Minibinder variants against a Gallaecimonas transcriptional repressor

The target is the glycine cleavage system transcriptional repressor from Gallaecimonas, possibly a single domain of it. The site combines a largely hydrophobic strand surface, a histidine-bearing loop, and an acidic stretch running from a helix into another loop.

Target sequence: MRHLALCVFGPDKPGIVEKLSRLVFDHQGSWYGASLAHLAGRFAGIVDVKVPEEHYSAFAAALQDIDELDIRIAEGNLAPGTGNCRDVTLNLVANDRTGIVHELTSTLSRLGVNIEEMTTGCHPGHNYGELFFAKARLKVPAEVKLDAIRQQLEDCGDDWMLELDE

Starting 73-residue minibinder: SEQKRRDQKVLRKAVKEFKKQYKENHPDYSEENEEDEILLEQKALLFMKLFFEFRKQGVSSAEAVAILMKILQ

A model of the two together, with the target as the first chain:
């Protein structure tokens, strides 16, 4: 069995996931998981599968034959050891401004905090400007205190409204 | 600074209370209505910004909270 990560990108069309799952099944594969999204008029994501070695070449060829999809096949791995880390959920609401995502991500990076998942967006405001929001799942090193993360993030602006949950 | 850390703790508690009172005072409020949520979040951000402005002007944290709890409803 070969463990594969399929990076999928293409136009937002119905039936893509069904087609991918059919190809996995037809090649005696196992669908282990997926993280897929529709964003900005596109379909994109990663699919985690295992396929028997004797079926790999045919499977790869069938994937490349799917019209309008750009598929990259990579060797799959178990996630690298996160070592001594904790899971933390971050919710942020703030007034939107240029560079706000960079301020958020660079602050977390300086603290050694990894972002496992992040969803961001903006909402048009009512007479107050646009809101920025972010929800992120974080891997926090055991030696890093949540209060230190909160303080560093709050120092980015007086209008950073944070929640950190374990 | 230690003073700012103490103020941030007071403010977090006050903003949670402000949101609670806002929802009680606006029975039309619905968490499923995106416009209601956006307005409340905007008022909460304004509360936080004005709190620090009051603190810069020498208003105590308790007094700043009391004022903002009334005027931003």
């Amino acid at each position: 069995m070969r463990h594969l990560a399929l990076c999928v990108f293409g136009p937002d069309k119905p039936g893509i996931v069904e087609k991918l799952s059919r190809l996995v099944f037809d090649h005696q594969g196992s669908w282990y998981g997926a993280s897929l999204a529709h964003l900005a008029g596109r379909f994109a994501g990663i699919v985690d599968v295992k396929v028997p070695e004797e079926h790999y070449s045919a499977f790869a060829a069938a994937l490349q034959d799917i019209d309008e999809l750009d598929i990259r096949i990579a060797e799959g791995n178990l996630a690298p050891g996160t070592g001594n880390c904790r899971d933390v959920t971050l919710n942020l609401v703030a007034n939107d401004r240029t560079g706000i995502v960079h301020e958020l991500t660079s602050t977390l990076s300086r603290l050694g905090v990894n972002i496992e998942e992040m969803t961001t967006g903006c909402h048009p405001g009512h007479n107050y400007g646009e809101l920025f929001f972010a929800k992120a799942r974080l891997k926090v090193p055991a030696e890093v205190k949540l209060d230190a993360i909160r303080q560093q993030l709050e120092d980015c602006g007086d209008d950073w409204m944070l929640e950190l949950d374990e | 600074s230690e003073q700012k850390r103490r103020d941030q703790k007071v403010l977090r508690k006050a903003v949670k209370e402000f949101k609670k009172q806002y929802k009680e005072n606006h029975p039309d409020y619905s968490e499923e209505n995106e416009e209601d949520e956006i307005l409340l979040e905007q008022k909460a951000l304004l509360f936080m910004k004005l709190f620090f402005e009051f603190r810069k002007q020498g208003v105590s944290s308790a007094e700043a909270v009391a004022i903002l709890m009334k005027i931003l409803q």

All structures and binding effects are computed rather than measured. Mutations are always in the binder, and residues numbered 93 or higher belong to the target. Each variant is built on the running best and compared with it; mutations are carried forward only where stated.

(1) If E41L is introduced, the predicted verdict for binding is a large improvement. In binder helix 2, Glu41 rests against target Val93, whereas Leu41 also reaches Phe133. Binder Ile38 gains contact with Phe133, Leu39 meets His126, and Gln8 hydrogen-bonds to Asp155. Leucine probably suits this nonpolar patch because it avoids the cost of burying a charge. This variant becomes the running best.

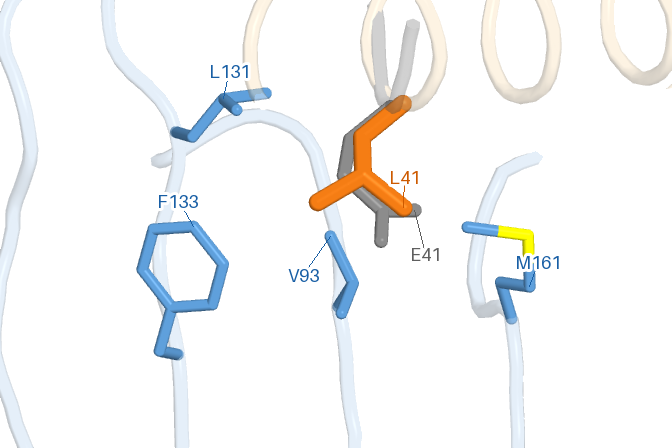
E41L near target Val93, Leu131, Phe133 and Met161, with the old side chain gray, the new one orange and target residues blue. The close-ups each come from a single predicted structure, whose polar contacts are dashed; some don't hold up in repeat predictions, and the text doesn't count them.

(2) As for I38S with F52T, the binder is predicted to bind far worse. Ile38 lies against target His123, Leu131 and Phe133; serine trades these contacts for a hydrogen bond to the Pro124 backbone. Thr52, like Phe52, touches Asp158. Binder Lys4 switches from Asp158 to Asp155, and Gln8 and Glu34 lose hydrogen bonds. Lost hydrophobic packing is a plausible cause, though neither mutation is tested alone.

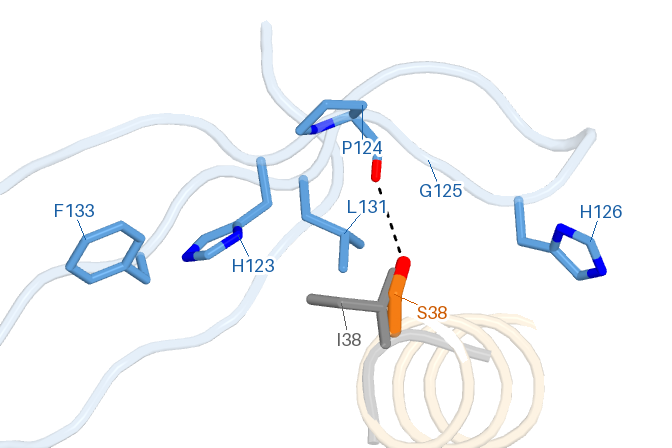
I38S beside target His123, Pro124, Leu131 and Phe133.

(3) On the model's reading, L41R is a large loss for binding. Arg41 keeps target Val93 and reaches Met161, but both it and binder Ile38 lose Phe133. Since leucine outperforms both glutamate and arginine, this patch appears to prefer a hydrophobic partner to either charge.

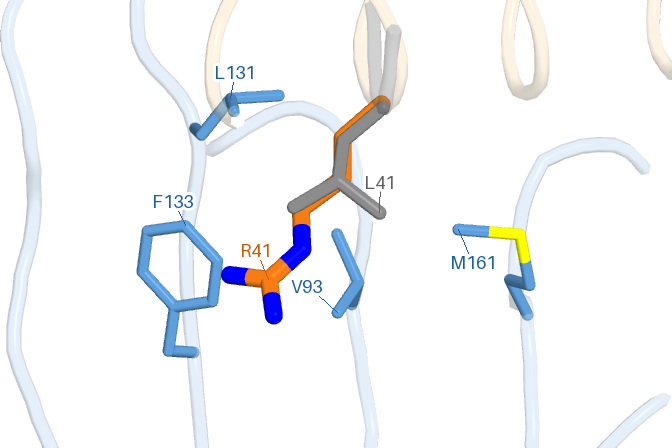
L41R among target Val93, Leu131, Phe133 and Met161.

(4) If K4Y and I38N are introduced, the prediction is a large impairment. In helix 1, the Lys4 salt bridge to target Asp158 gives way to tyrosine hydrogen bonds with Asp158 and the Glu154 backbone. Asn38 retains His123 and Leu131 but not Phe133, and binder Gln8 loses its bond to Asp155. Weaker charge pairing, poorer nonpolar coverage or both may be responsible.

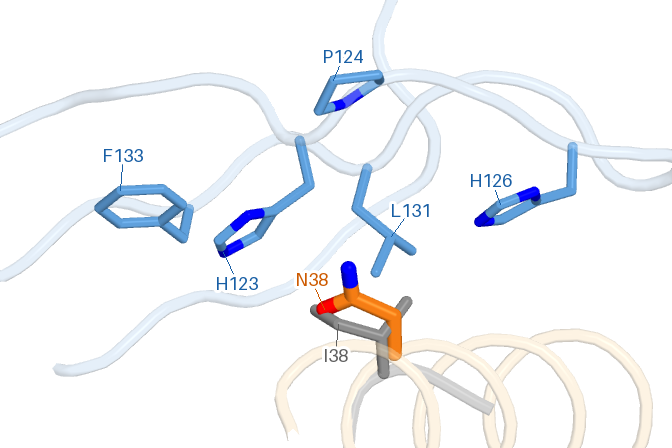
I38N beside target His123, Leu131 and Phe133.

(5) With M48Y, the binder ends up with much weaker predicted binding. Met48 in helix 2 lies against target Asp159 and Met161, while tyrosine meets Asp158 and Met161. Binder Leu41 loses Val93, and Gln8 its bond to Asp155. A rigid ring may fit less well than flexible methionine and shift the helix.

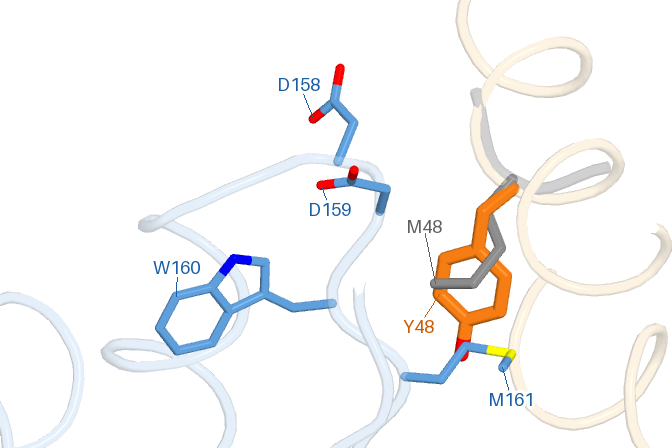
M48Y with target Asp158, Asp159, Trp160 and Met161.

(6) By the calculation, E34Y with L39K is a loss for binding. Tyr34 preserves the hydrogen bond that Glu34 makes to target His123 and adds packing there. Lys39, however, only grazes His126, against which Leu39 sits. The looser loop contact could explain the result, but the two effects are not separated.

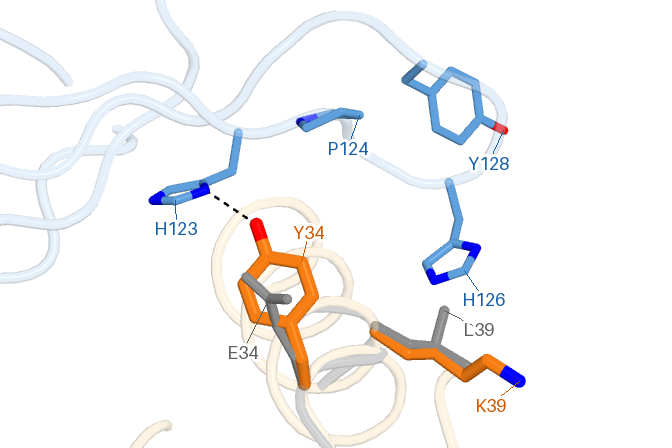
E34Y and L39K near target His123, Pro124, His126 and Tyr128.

(7) If R5H and R12K are introduced, binding is expected to be impaired. In helix 1, Arg5 touches target Gln151 and forms a salt bridge with Asp155, whereas His5 merely brushes Gln151. Lys12 loses the packing and the Glu154 salt bridge of Arg12, yet stays near positively charged Arg150. Binder Gln8 also loses its bond to Asp155. Attraction seems to be removed while repulsion remains.

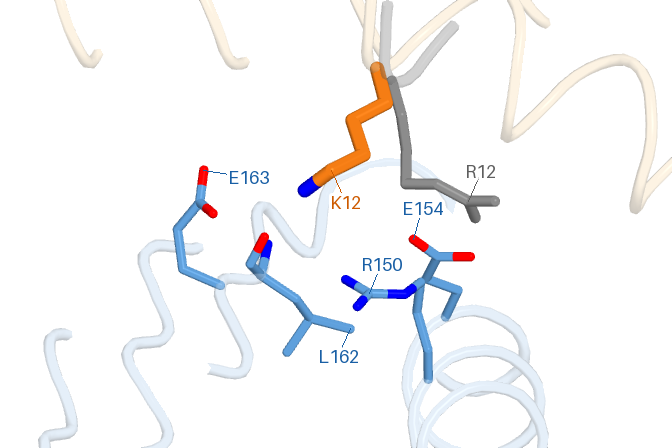
R12K with target Arg150, Glu154, Leu162 and Glu163.

(8) As for V15F, the binder is computed to bind far worse. Val15 in helix 1 makes only marginal contact with target Met161. The variant cannot be placed reliably on the target, so its contacts are unknown, and crowding by the larger ring is only a conjecture.

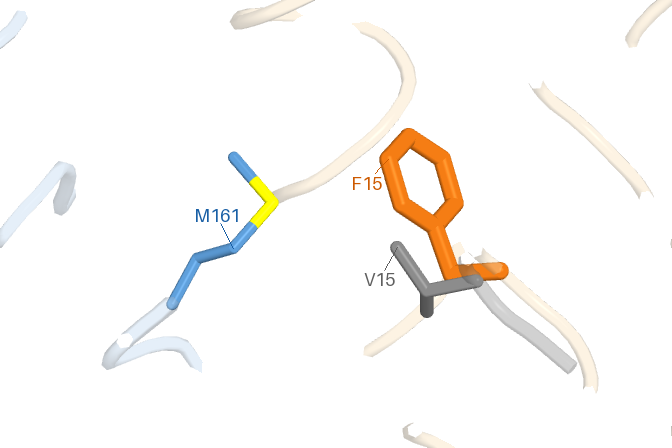
V15F near target Met161, with the variant laid onto the earlier design's pose.

(9) In the model, R12K with E35R is a loss for binding. Lys12 again gives up the salt bridge to target Glu154 while remaining near Arg150, and Arg35 scarcely reaches His126, which Glu35 contacts. Binder Gln8 loses its bond to Asp155, and Leu41 leaves Val93. The recurrence of R12K suggests that lysine is a poor substitute, without isolating its effect.

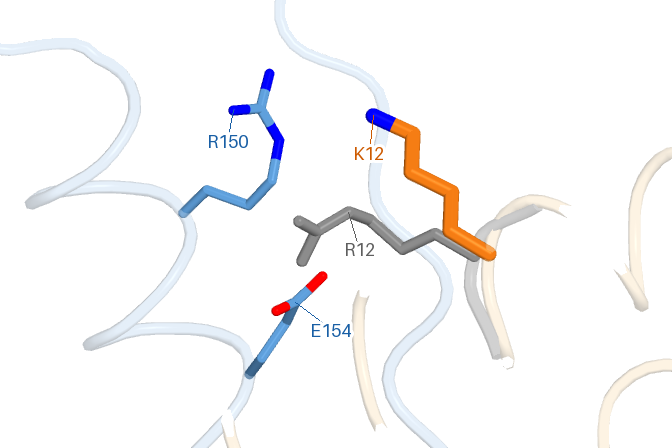
R12K beside target Arg150 and Glu154.

(10) If R12K and L45M are introduced, the computed verdict is a large impairment. In the running best, Arg12 pairs with target Glu154, and Leu45 nestles against Val93, Ala94 and Met161. No dependable binding geometry emerges for the variant. Branched leucine may fit the strands better than methionine, but contacts cannot establish this.

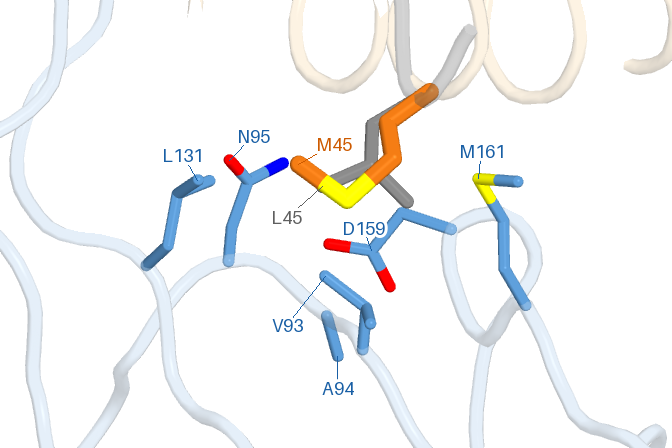
L45M among target Val93, Ala94, Asn95 and Met161.

(11) With K49H, the binder is expected to bind worse. Lys49 in helix 2 leans on target Asp159, whereas His49 has no persistent partner. A shorter, mostly neutral side chain is probably less suited to this acidic loop.

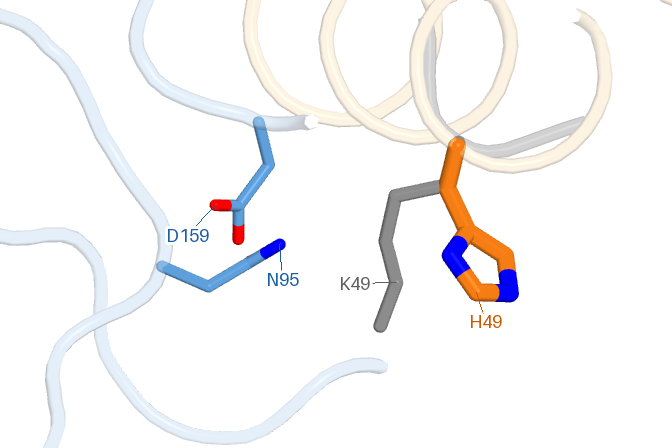
K49H near target Asn95 and Asp159.

(12) As modelled, A44E is a loss for binding. Both Ala44 and Glu44 touch target Met161 from helix 2, so the contacts do not explain the difference. A carboxylate beside that nonpolar side chain may be poorly solvated.

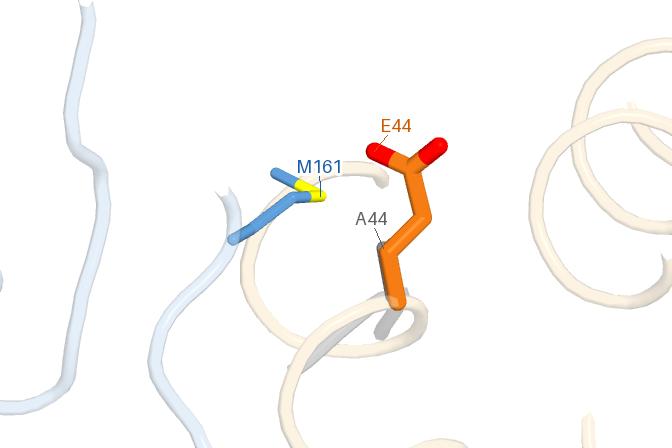
A44E beside target Met161.

(13) If K4R and R5H are introduced, the prediction is an improvement. Arg4 keeps the salt bridge that lysine makes to target Asp158, adds another to Asp155, and hydrogen-bonds to the Glu154 backbone. His5 gives up the Arg5 salt bridge to Asp155 but hydrogen-bonds to it and to Gln151. The broad guanidinium group of Arg4 plausibly takes over the charge pairing, although the gain belongs to the pair. Both mutations join E41L in the running best.

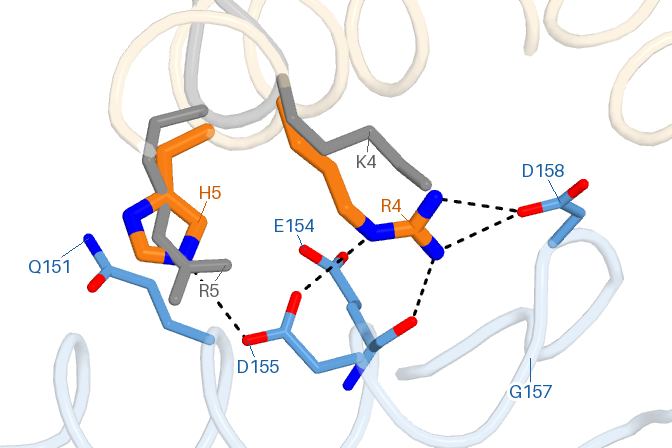
K4R and R5H with target Gln151, Glu154, Asp155, Gly157 and Asp158.

(14) As for A44Y with F52H, predicted binding ends up worse. Tyr44 still touches target Met161, and His52 still touches Asp158. However, binder Lys19 and Leu45 lose Met161, and His5 loses its hydrogen bond to Gln151. The bulky tyrosine may displace its neighbours, though F52H could also contribute.

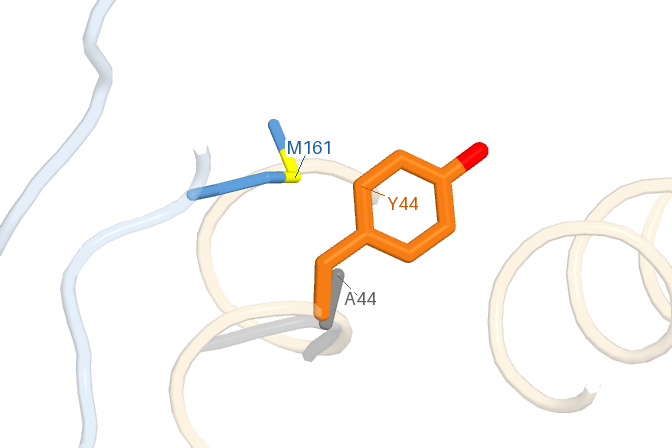
A44Y beside target Met161.

(15) By the calculation, F52L is essentially neutral for binding. Leucine preserves the contact that phenylalanine makes with target Asp158, suggesting that the ring is dispensable. Binder Lys49 gains contact with Asp158, Lys56 forms a salt bridge with it, and Arg4 bonds to the Gly157 backbone, all without clear benefit. The running best keeps Phe52.

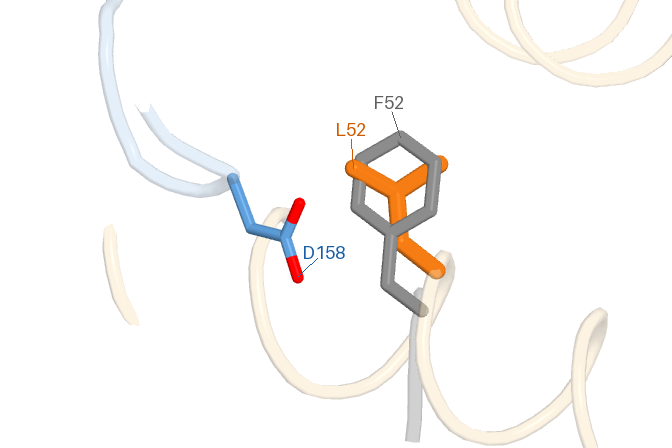
F52L beside target Asp158.

(16) If L46R and F54Y are introduced, binding is predicted to improve. Neither helix 2 position engages the target consistently, before or after mutation. Binder Arg4 gains a hydrogen bond to the target Gly157 backbone, but that also appears in the neutral F52L variant, so the contacts leave the gain unexplained. Both mutations are carried into the running best.

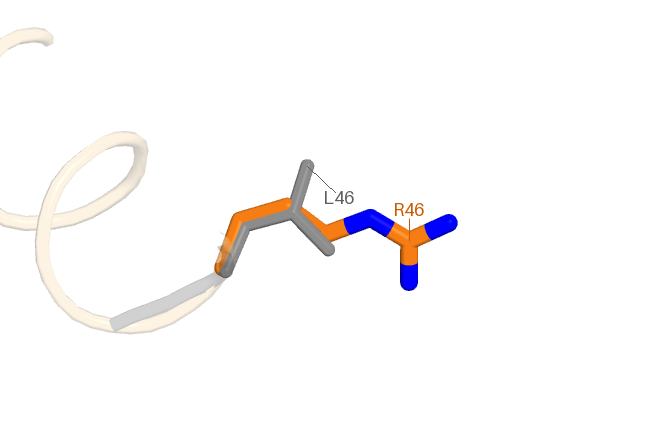
L46R, with no target residue close enough to be drawn.

(17) With M48I and F52K, the binder is expected to bind far worse. Ile48 retains target Met161 but loses Asp159. Lys52 keeps the Asp158 contact and bonds to the Gly157 backbone, and binder Gln42 gains His126. Meanwhile, Arg4 loses its Asp155 salt bridge and its backbone bonds to Glu154 and Gly157. Either mutation may disturb the fit along the acidic stretch.

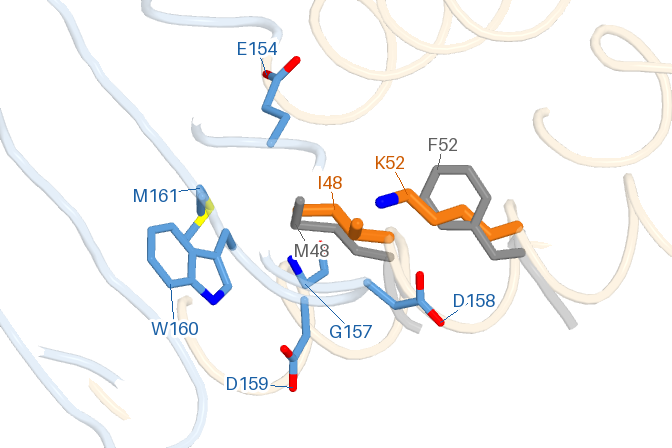
M48I and F52K near target Glu154, Gly157, Asp158, Asp159 and Met161.

(18) On the model's reading, K19I makes little difference to binding. Lys19 in helix 1 touches target Met161, while Ile19 has no lasting contact. Binder His5 loses its bond to Asp155, and Gln42 loses Tyr128 and its bond to the Gly129 backbone. The contacts do not explain why these losses are tolerated. The running best is unchanged.

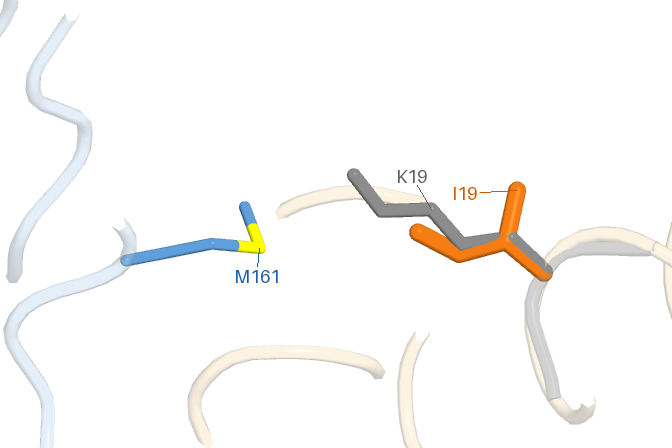
K19I near target Met161.

The best design overall is variant 16, carrying K4R, R5H, E41L, L46R and F54Y. It is predicted to bind far better than the starting design, and its interface is modelled with confidence.

Final sequence: SEQRHRDQKVLRKAVKEFKKQYKENHPDYSEENEEDEILLLQKALRFMKLFFEYRKQGVSSAEAVAILMKILQ

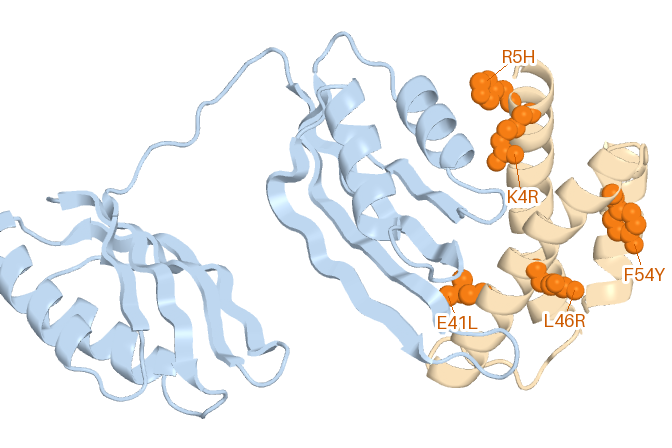
The final complex, with the target pale blue, the binder pale orange and side chains that differ from the start as orange spheres.

Against the target's strands, the predictions favor a nonpolar face on binder helix 2. The clearest case is Leu41, which covers Val93 and Phe133, flanked by Ile38 and Leu45. Small Ala44 and flexible Met48 suit target Met161. Binder Glu34, Glu35, Leu39 and Gln42 engage the segment from His123 to Gly129.

Along the acidic stretch, the predictions favor positive charges and hydrogen bond donors: binder Arg4 together with His5 around target Asp155, Arg12 at Glu154, and Lys49 at Asp159. Binder position 52 accepts phenylalanine or leucine, and position 19 lysine or isoleucine. Arg46 and Tyr54 are favored as a pair, despite lacking steady contacts.

The predictions disfavor a charge at binder position 41, glutamate at 44, tyrosine at 48, histidine at 49 and phenylalanine at 15. Small polar residues at 38 and lysine at 12 also appear best avoided, although that evidence comes only from paired mutations.